Student: Which surface of the target, an acyl dehydratase from Albimonas, does this minibinder cover?

The target sequence is: MTDLRPPVWFEDLTPGTVIKTAGATMTEGQIIEFAMRWDPQPFHIDVEAAKESMFGGLAASGFHTMLTAFRLLHATNFMYPAGQGSGGMESLRWLIPVRPGDTIRMECEVTDARVLKSKPHMGVCAFHYHVYNQRDEQVMDWKASAFYLRRPENRPGNRPEGGTAAGAAAE

The 73-residue starting binder is: SNEKTFEFELEFPFDGEMKTYRFTFTARRVNRKSPDGKEEPVLEMELKAIGGPAPFEAMAEAWSLAMFLLAMS

Predicted complex (target, then binder):
Amino acid sequence: MTDLRPPVWFEDLTPGTVIKTAGATMTEGQIIEFAMRWDPQPFHIDVEAAKESMFGGLAASGFHTMLTAFRLLHATNFMYPAGQGSGGMESLRWLIPVRPGDTIRMECEVTDARVLKSKPHMGVCAFHYHVYNQRDEQVMDWKASAFYLRRPENRPGNRPEGGTAAGAAAE
Amino acid sequence: SNEKTFEFELEFPFDGEMKTYRFTFTARRVNRKSPDGKEEPVLEMELKAIGGPAPFEAMAEAWSLAMFLLAMS
Repeated sequence: MTDLRPPVWFEDLTPGTVIKTAGATMTEGQIIEFAMRWDPQPFHIDVEAAKESMFGGLAASGFHTMLTAFRLLHATNFMYPAGQGSGGMESLRWLIPVRPGDTIRMECEVTDARVLKSKPHMGVCAFHYHVYNQRDEQVMDWKASAFYLRRPENRPGNRPEGGTAAGAAAE
Repeated sequence: SNEKTFEFELEFPFDGEMKTYRFTFTARRVNRKSPDGKEEPVLEMELKAIGGPAPFEAMAEAWSLAMFLLAMS
């Protein structure tokens, strides 16, 4: 059986790696429905009130945009099997409103990767997430990290050669 | 001015303890050129966790509070 989405381990997420997603169109109905459930600000649910708001018109909740982009990223299988949860978020920027009919896509950049001293079977990867619209304008970005397991053969005490990385490495 | 900044703290549970998370939120009006060459005023906003990263749930609550503070300003 051919696996078209190979497993992703800590060692595959090197700084400078960029993961690109497909696009998704955000409709007025989706924007209102999401916001009515999860972020019921007038400028996300009431087209008339939104015209007089600081956004100058109906805009998608920032959470809706973020979660939509993150769902697109999951289609790349970037968390399986090694993803071990969040290391937290450092920053979040909302740069351009997402309007009904806009199509968004994401580019996820690995900015740092390091093995955890206290848990050397895994590392932490830092990501910078960039969300773009159909005009290639950056509408949103955020910085966050996640923990990833190392490949089984690279974990302390699990090496096939019987040695440590420093003592057994052929390279 | 074209820029507003709020600093605030939120208490949020983590590992069975209430932890304090600190944030700065900045909103700034800027003129940006779109790809078609038009200059348009936009509101750029940044929420930043101070002293280290915060859980997503704390960031989401902080963002909601920041939007409320901005609307009231």

Tutor: It covers an exposed strand edge, target Gly87 to Trp94, and a neighboring hydrophobic patch including Phe43, Phe63 and Met66. The binder's third strand pairs with the edge, and its helix lies over the patch. Every structure and outcome here is computed, with nothing measured.

Student: Is S34A+A60Y worth pursuing for binding?

Tutor: Yes, it is predicted to bind better and becomes the parent, the design we build on. In the binder's helix, Tyr60 keeps alanine's contact with target Phe63 and adds a hydrogen bond to the backbone of target Trp38. Ala34, in the binder's second strand, loses serine's faint contact with target Glu137. Tyrosine's reach plausibly helps, though neither replacement is tested alone.

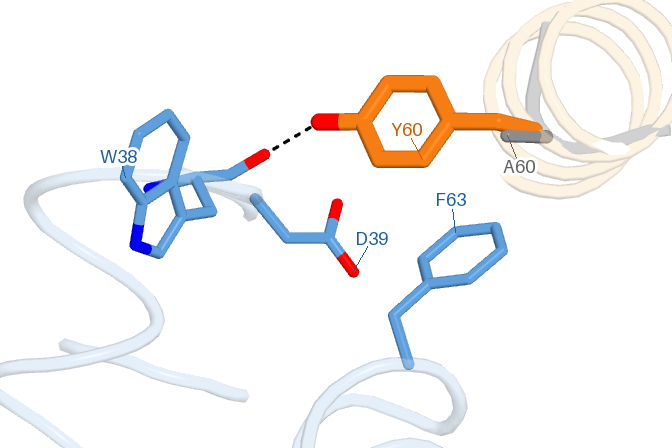
A60Y beside target Trp38, Asp39 and Phe63, with the old side chain gray, the new one orange and target residues blue. Each close-up shows one of several predicted models, with close polar atoms joined by dashes; a bond that most other predictions lack is treated as absent in the text.

Student: Does M59F+Y60L+W63M weaken or strengthen binding?

Tutor: Neither; predicted binding is about steady, and the parent stays. Along the binder's helix, Leu60 loses the hydrogen bond and Met63 trades target Leu92 for Gly62, while Phe59 adds target Glu90 and Leu92. Broader packing may offset the losses.

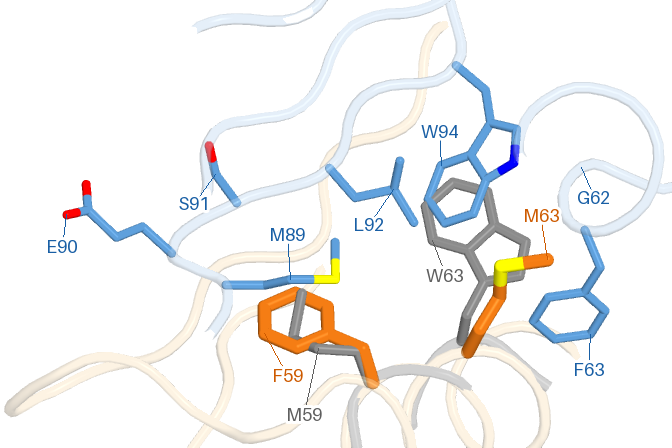
M59F and W63M with target Phe63, Met89, Leu92 and Trp94.

Student: Is K48T+F56T tolerated without loss of affinity?

Tutor: No, predicted affinity drops sharply. Binder strand position 48 only grazes the target either way. The helix's Phe56, however, rests against target Phe63, Met66 and Met89, whereas threonine merely brushes Ser86 and Met89. That probably leaves a hydrophobic space unfilled.

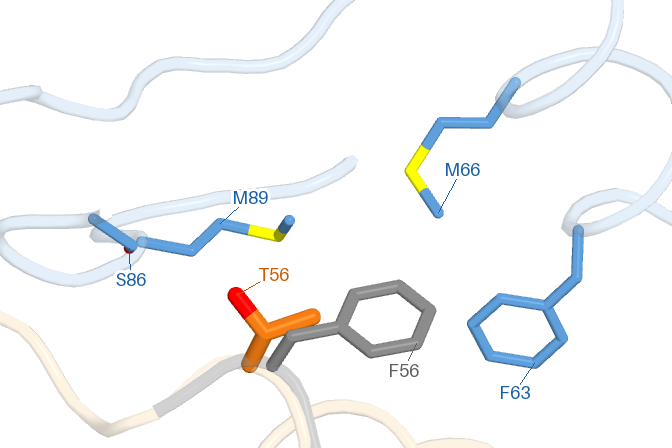
F56T with target Phe63, Met66, Ser86 and Met89.

Student: Would you expect E44V+P53W+M67Q to improve, impair or maintain binding?

Tutor: It likely impairs it. Binder Val44 still meets target Leu95, and Trp53, in the loop before the helix, covers more target surface than proline. But binder Gln67 gives up methionine's contacts with target Phe43 and Phe55, a hydrophobic loss that may outweigh the gain.

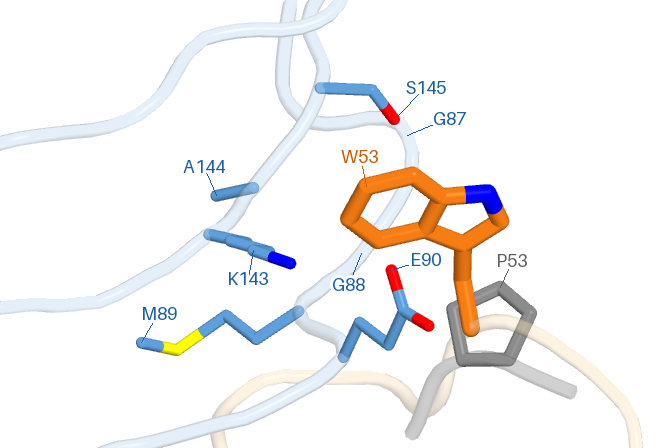
P53W with target Gly88, Met89, Glu90, Lys143 and Ala144.

Student: Is the P53V+F56Y candidate worth pursuing?

Tutor: No, it is predicted to bind worse. Binder Val53 extends along the target strand, and Tyr56 hydrogen-bonds to target Trp142 but leaves Phe63 and Met66. Accommodating the hydroxyl may draw the ring off the hydrophobic patch.

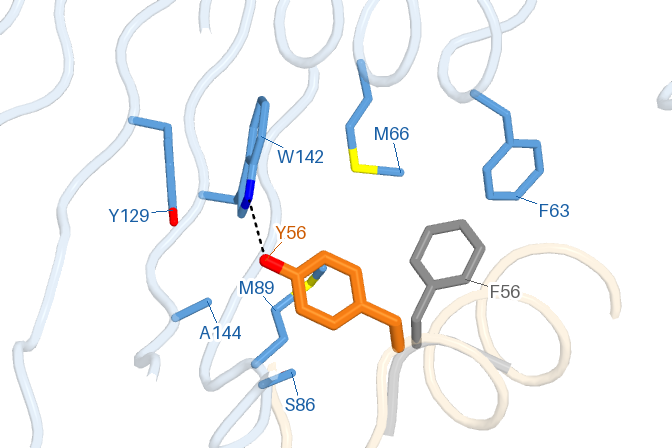
F56Y with target Phe63, Met66, Met89 and Trp142.

Student: Does E46P+A49E weaken or strengthen binding?

Tutor: It greatly weakens predicted binding, and no reliable bound arrangement emerges. In the parent's pairing strand, Glu46 lies against target Arg93, and Ala49 shares a backbone hydrogen bond with target Glu90. Proline could distort that strand, and the new glutamate could repel Glu90.

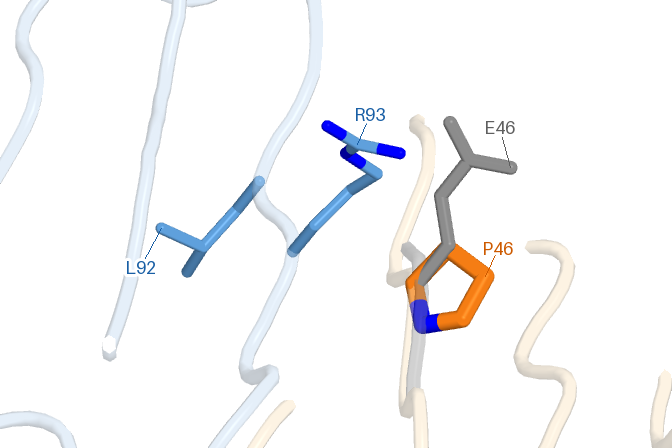
E46P with target Leu92 and Arg93.

Student: Can the binder take E46A+K48H+A49Q without losing affinity?

Tutor: No, the computed loss is large. Binder Ala46 still touches target Arg93 and His48 settles against target Ser91, but Gln49 loses alanine's backbone bond and packing with target Glu90. This end of the strand pairing may be coming loose.

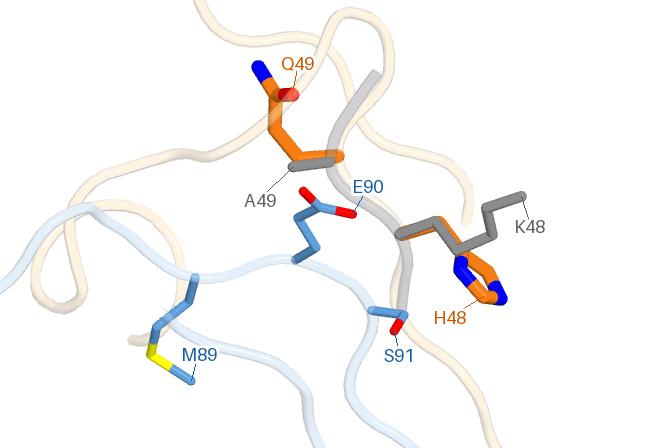
A49Q and K48H with target Met89, Glu90 and Ser91.

Student: What is your estimate for Y60H+S64M+A71I?

Tutor: It likely impairs binding. On the binder's helix, His60 preserves tyrosine's contacts, Met64 presses more closely on target Asp39, and Ile71 newly reaches target Phe43. These contacts don't explain the decline.

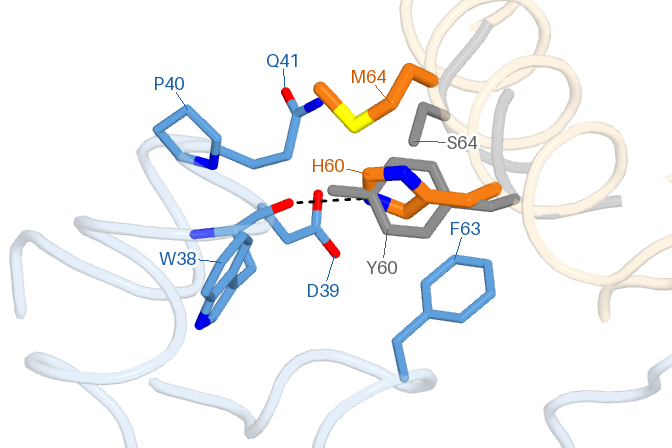
Y60H and S64M with target Trp38, Asp39, Gln41 and Phe63.

Student: Is L47Y+Y60M worth taking further?

Tutor: No, it is predicted to bind far worse. Binder Tyr47 keeps the backbone bond to target Leu92 and adds packing there, while Met60 loses the bond to target Trp38. The Leu60 candidate loses that too without an overall penalty, so tyrosine's bulk on the strand may contribute.

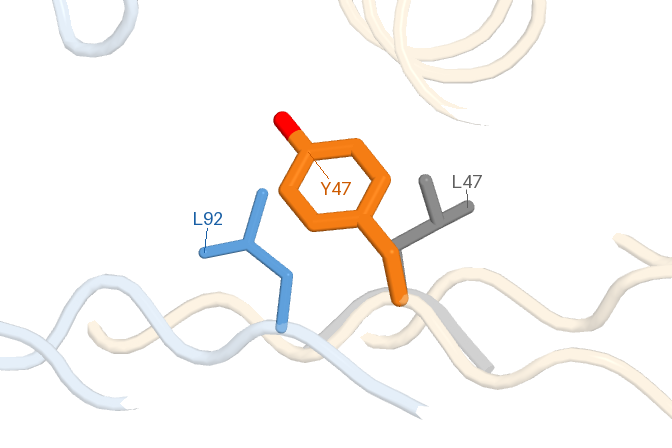
L47Y with target Leu92.

Student: Does E46G+F56V strengthen or weaken binding?

Tutor: It weakens modelled binding considerably. Binder Gly46 scarcely reaches target Arg93, and Val56 loses target Phe63 and only skims Met66 and Met89. Glycine may loosen the strand, while valine seems too short for the patch.

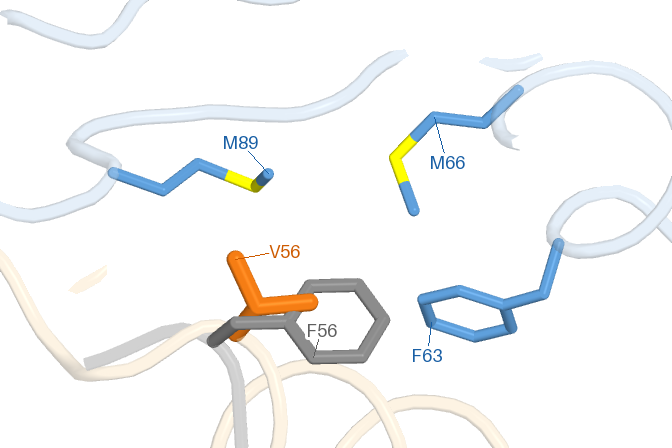
F56V with target Phe63, Met66 and Met89.

Student: Is R32A+P53G+Y60D tolerated?

Tutor: No, predicted affinity falls steeply, with no dependable complex to inspect. The parent's Arg32 touches target Ile96, its Pro53 target Gly88, and its Tyr60 target Trp38 and Phe63. Lost packing, a floppier loop or a negative charge near target Asp39 could each hurt.

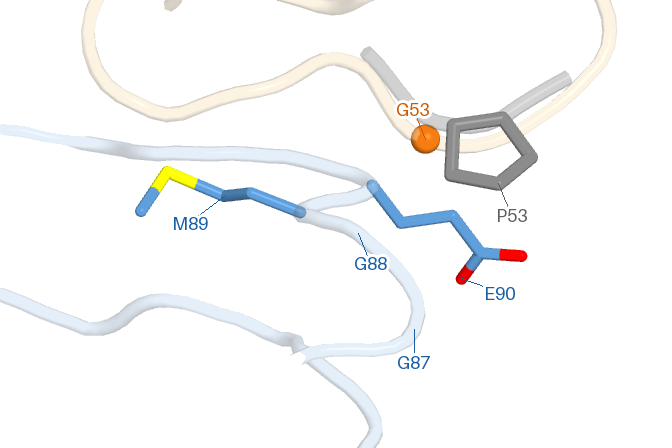
P53G with target Gly87, Gly88, Met89 and Glu90.

Student: Should A54S+Y60N improve, impair or maintain binding?

Tutor: It is expected to impair it severely. In the binder's loop, Ser54 retains the backbone bond to target Met89. Binder Asn60 still touches target Phe63 but loses the Trp38 bond. Added polarity beside hydrophobic residues may be costly at either position.

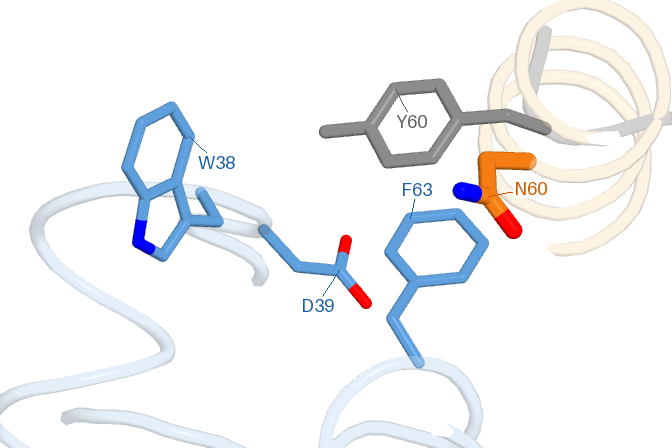
Y60N with target Trp38, Asp39 and Phe63.

Student: Is E44R+P53K+W63H worth pursuing?

Tutor: Yes, it is predicted to bind better and becomes the parent. Binder Arg44 adds a hydrogen bond to the backbone of target Leu95. Binder Lys53 reaches beyond target Gly88 to Met89, Glu90 and Ser145. The smaller His63 keeps target Phe63 and Trp94 but releases Leu92, which binder Met59 picks up. The long basic side chains may help by extending the grip at both ends of the strand.

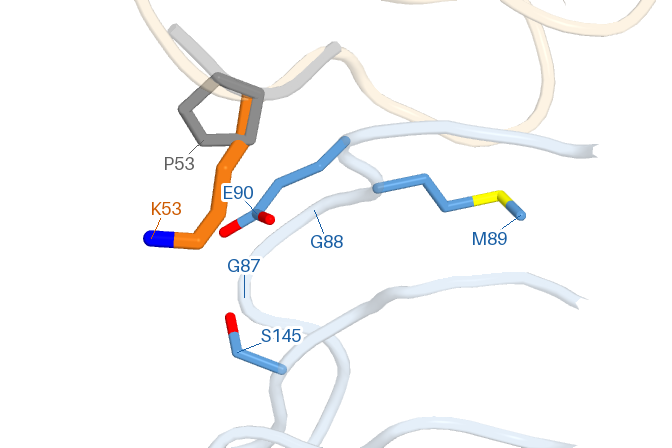
P53K with target Gly88, Met89, Glu90 and Ser145.

Student: Does Y21F+M45Q weaken or strengthen binding?

Tutor: It strengthens predicted binding, and both replacements enter the parent. Position 21, in the binder's second strand, has no lasting target contact either way. Binder Gln45 keeps the backbone bond and packing with target Trp94 but loses Phe55. Binder Lys53 gains a salt bridge to target Glu90, which may help, but contacts at the replaced positions don't explain the gain.

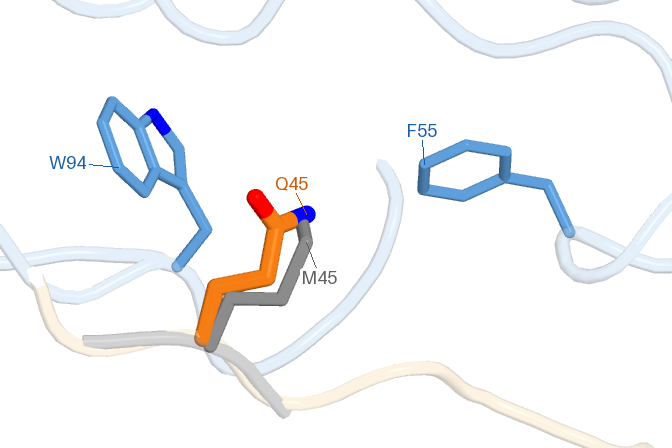
M45Q with target Phe55 and Trp94.

Student: Is K48I+F56M+A71Q tolerated without loss of affinity?

Tutor: Yes, with predicted affinity about unchanged, so the parent stays. Binder Met56 loses target Phe63 but holds Met66 and Met89, suggesting that a long hydrophobic chain can stand in for the ring. Binder Ile48 remains peripheral, Gln71 gains a hydrogen bond to target Gln41, and binder Lys53 loses its salt bridge.

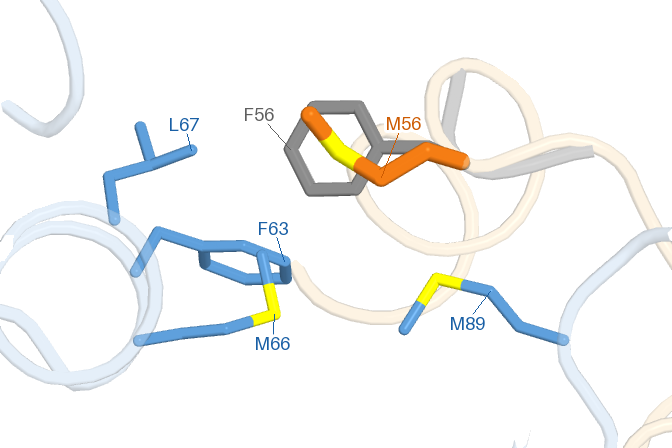
F56M with target Phe63, Met66 and Met89.

Student: How would you expect R44E+K53P+H63E to affect binding?

Tutor: It likely impairs it. Restoring binder Glu44 and Pro53 removes the hydrogen bond to target Leu95, the salt bridge to target Glu90 and the loop's wider packing. Binder Glu63 still meets target Phe63 and Trp94 but sits near Asp39, where like charges probably repel.

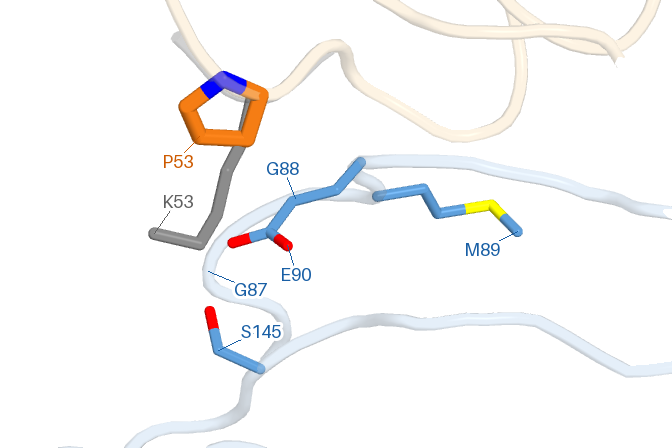
K53P with target Gly88, Met89, Glu90 and Ser145.

Student: Which design comes out best overall?

Tutor: The one carrying Y21F+S34A+E44R+M45Q+P53K+A60Y+W63H. It is predicted to bind far better than the start, with a confidently modelled interface.

Its sequence is: SNEKTFEFELEFPFDGEMKTFRFTFTARRVNRKAPDGKEEPVLRQELKAIGGKAPFEAMYEAHSLAMFLLAMS

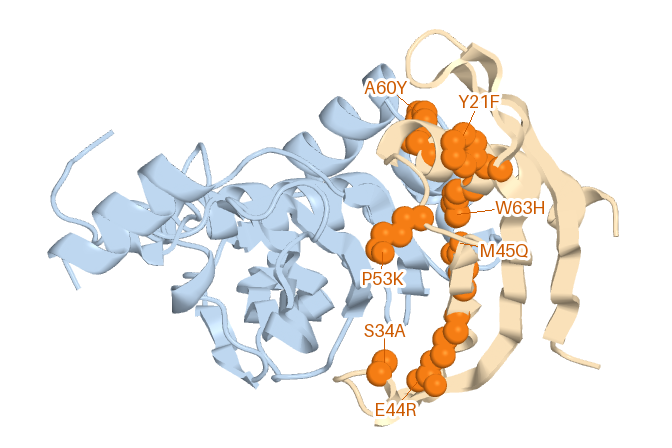
The whole final complex, with the target pale blue, the binder pale orange and side chains that differ from the start as orange spheres.

Student: So what does this target want from a binder?

Tutor: The predictions favor intact backbone pairing, from binder positions 45, 47, 49 and 54 to target Trp94, Leu92, Glu90 and Met89, respectively. Flanking it, they favor binder Arg44 reaching the backbone of target Leu95 and Lys53 beside target Glu90.

On the binder's helix, they favor a sizable hydrophobic residue at 56, phenylalanine or methionine, against target Met66 and Met89. Tyrosine at 60 offers both packing and a hydrogen bond, although leucine passes in one combination. Position 59 suits hydrophobic packing on the target strand, 63 an uncharged side chain against target Phe63 and Trp94, and 67 methionine against target Phe43.

Because the replacements come in groups, individual preferences remain inferences. Still, the predictions discourage proline or glycine at binder position 46, long polar residues at 49, short side chains or tyrosine at 56, small polar ones at 60, and negative charge near target Asp39.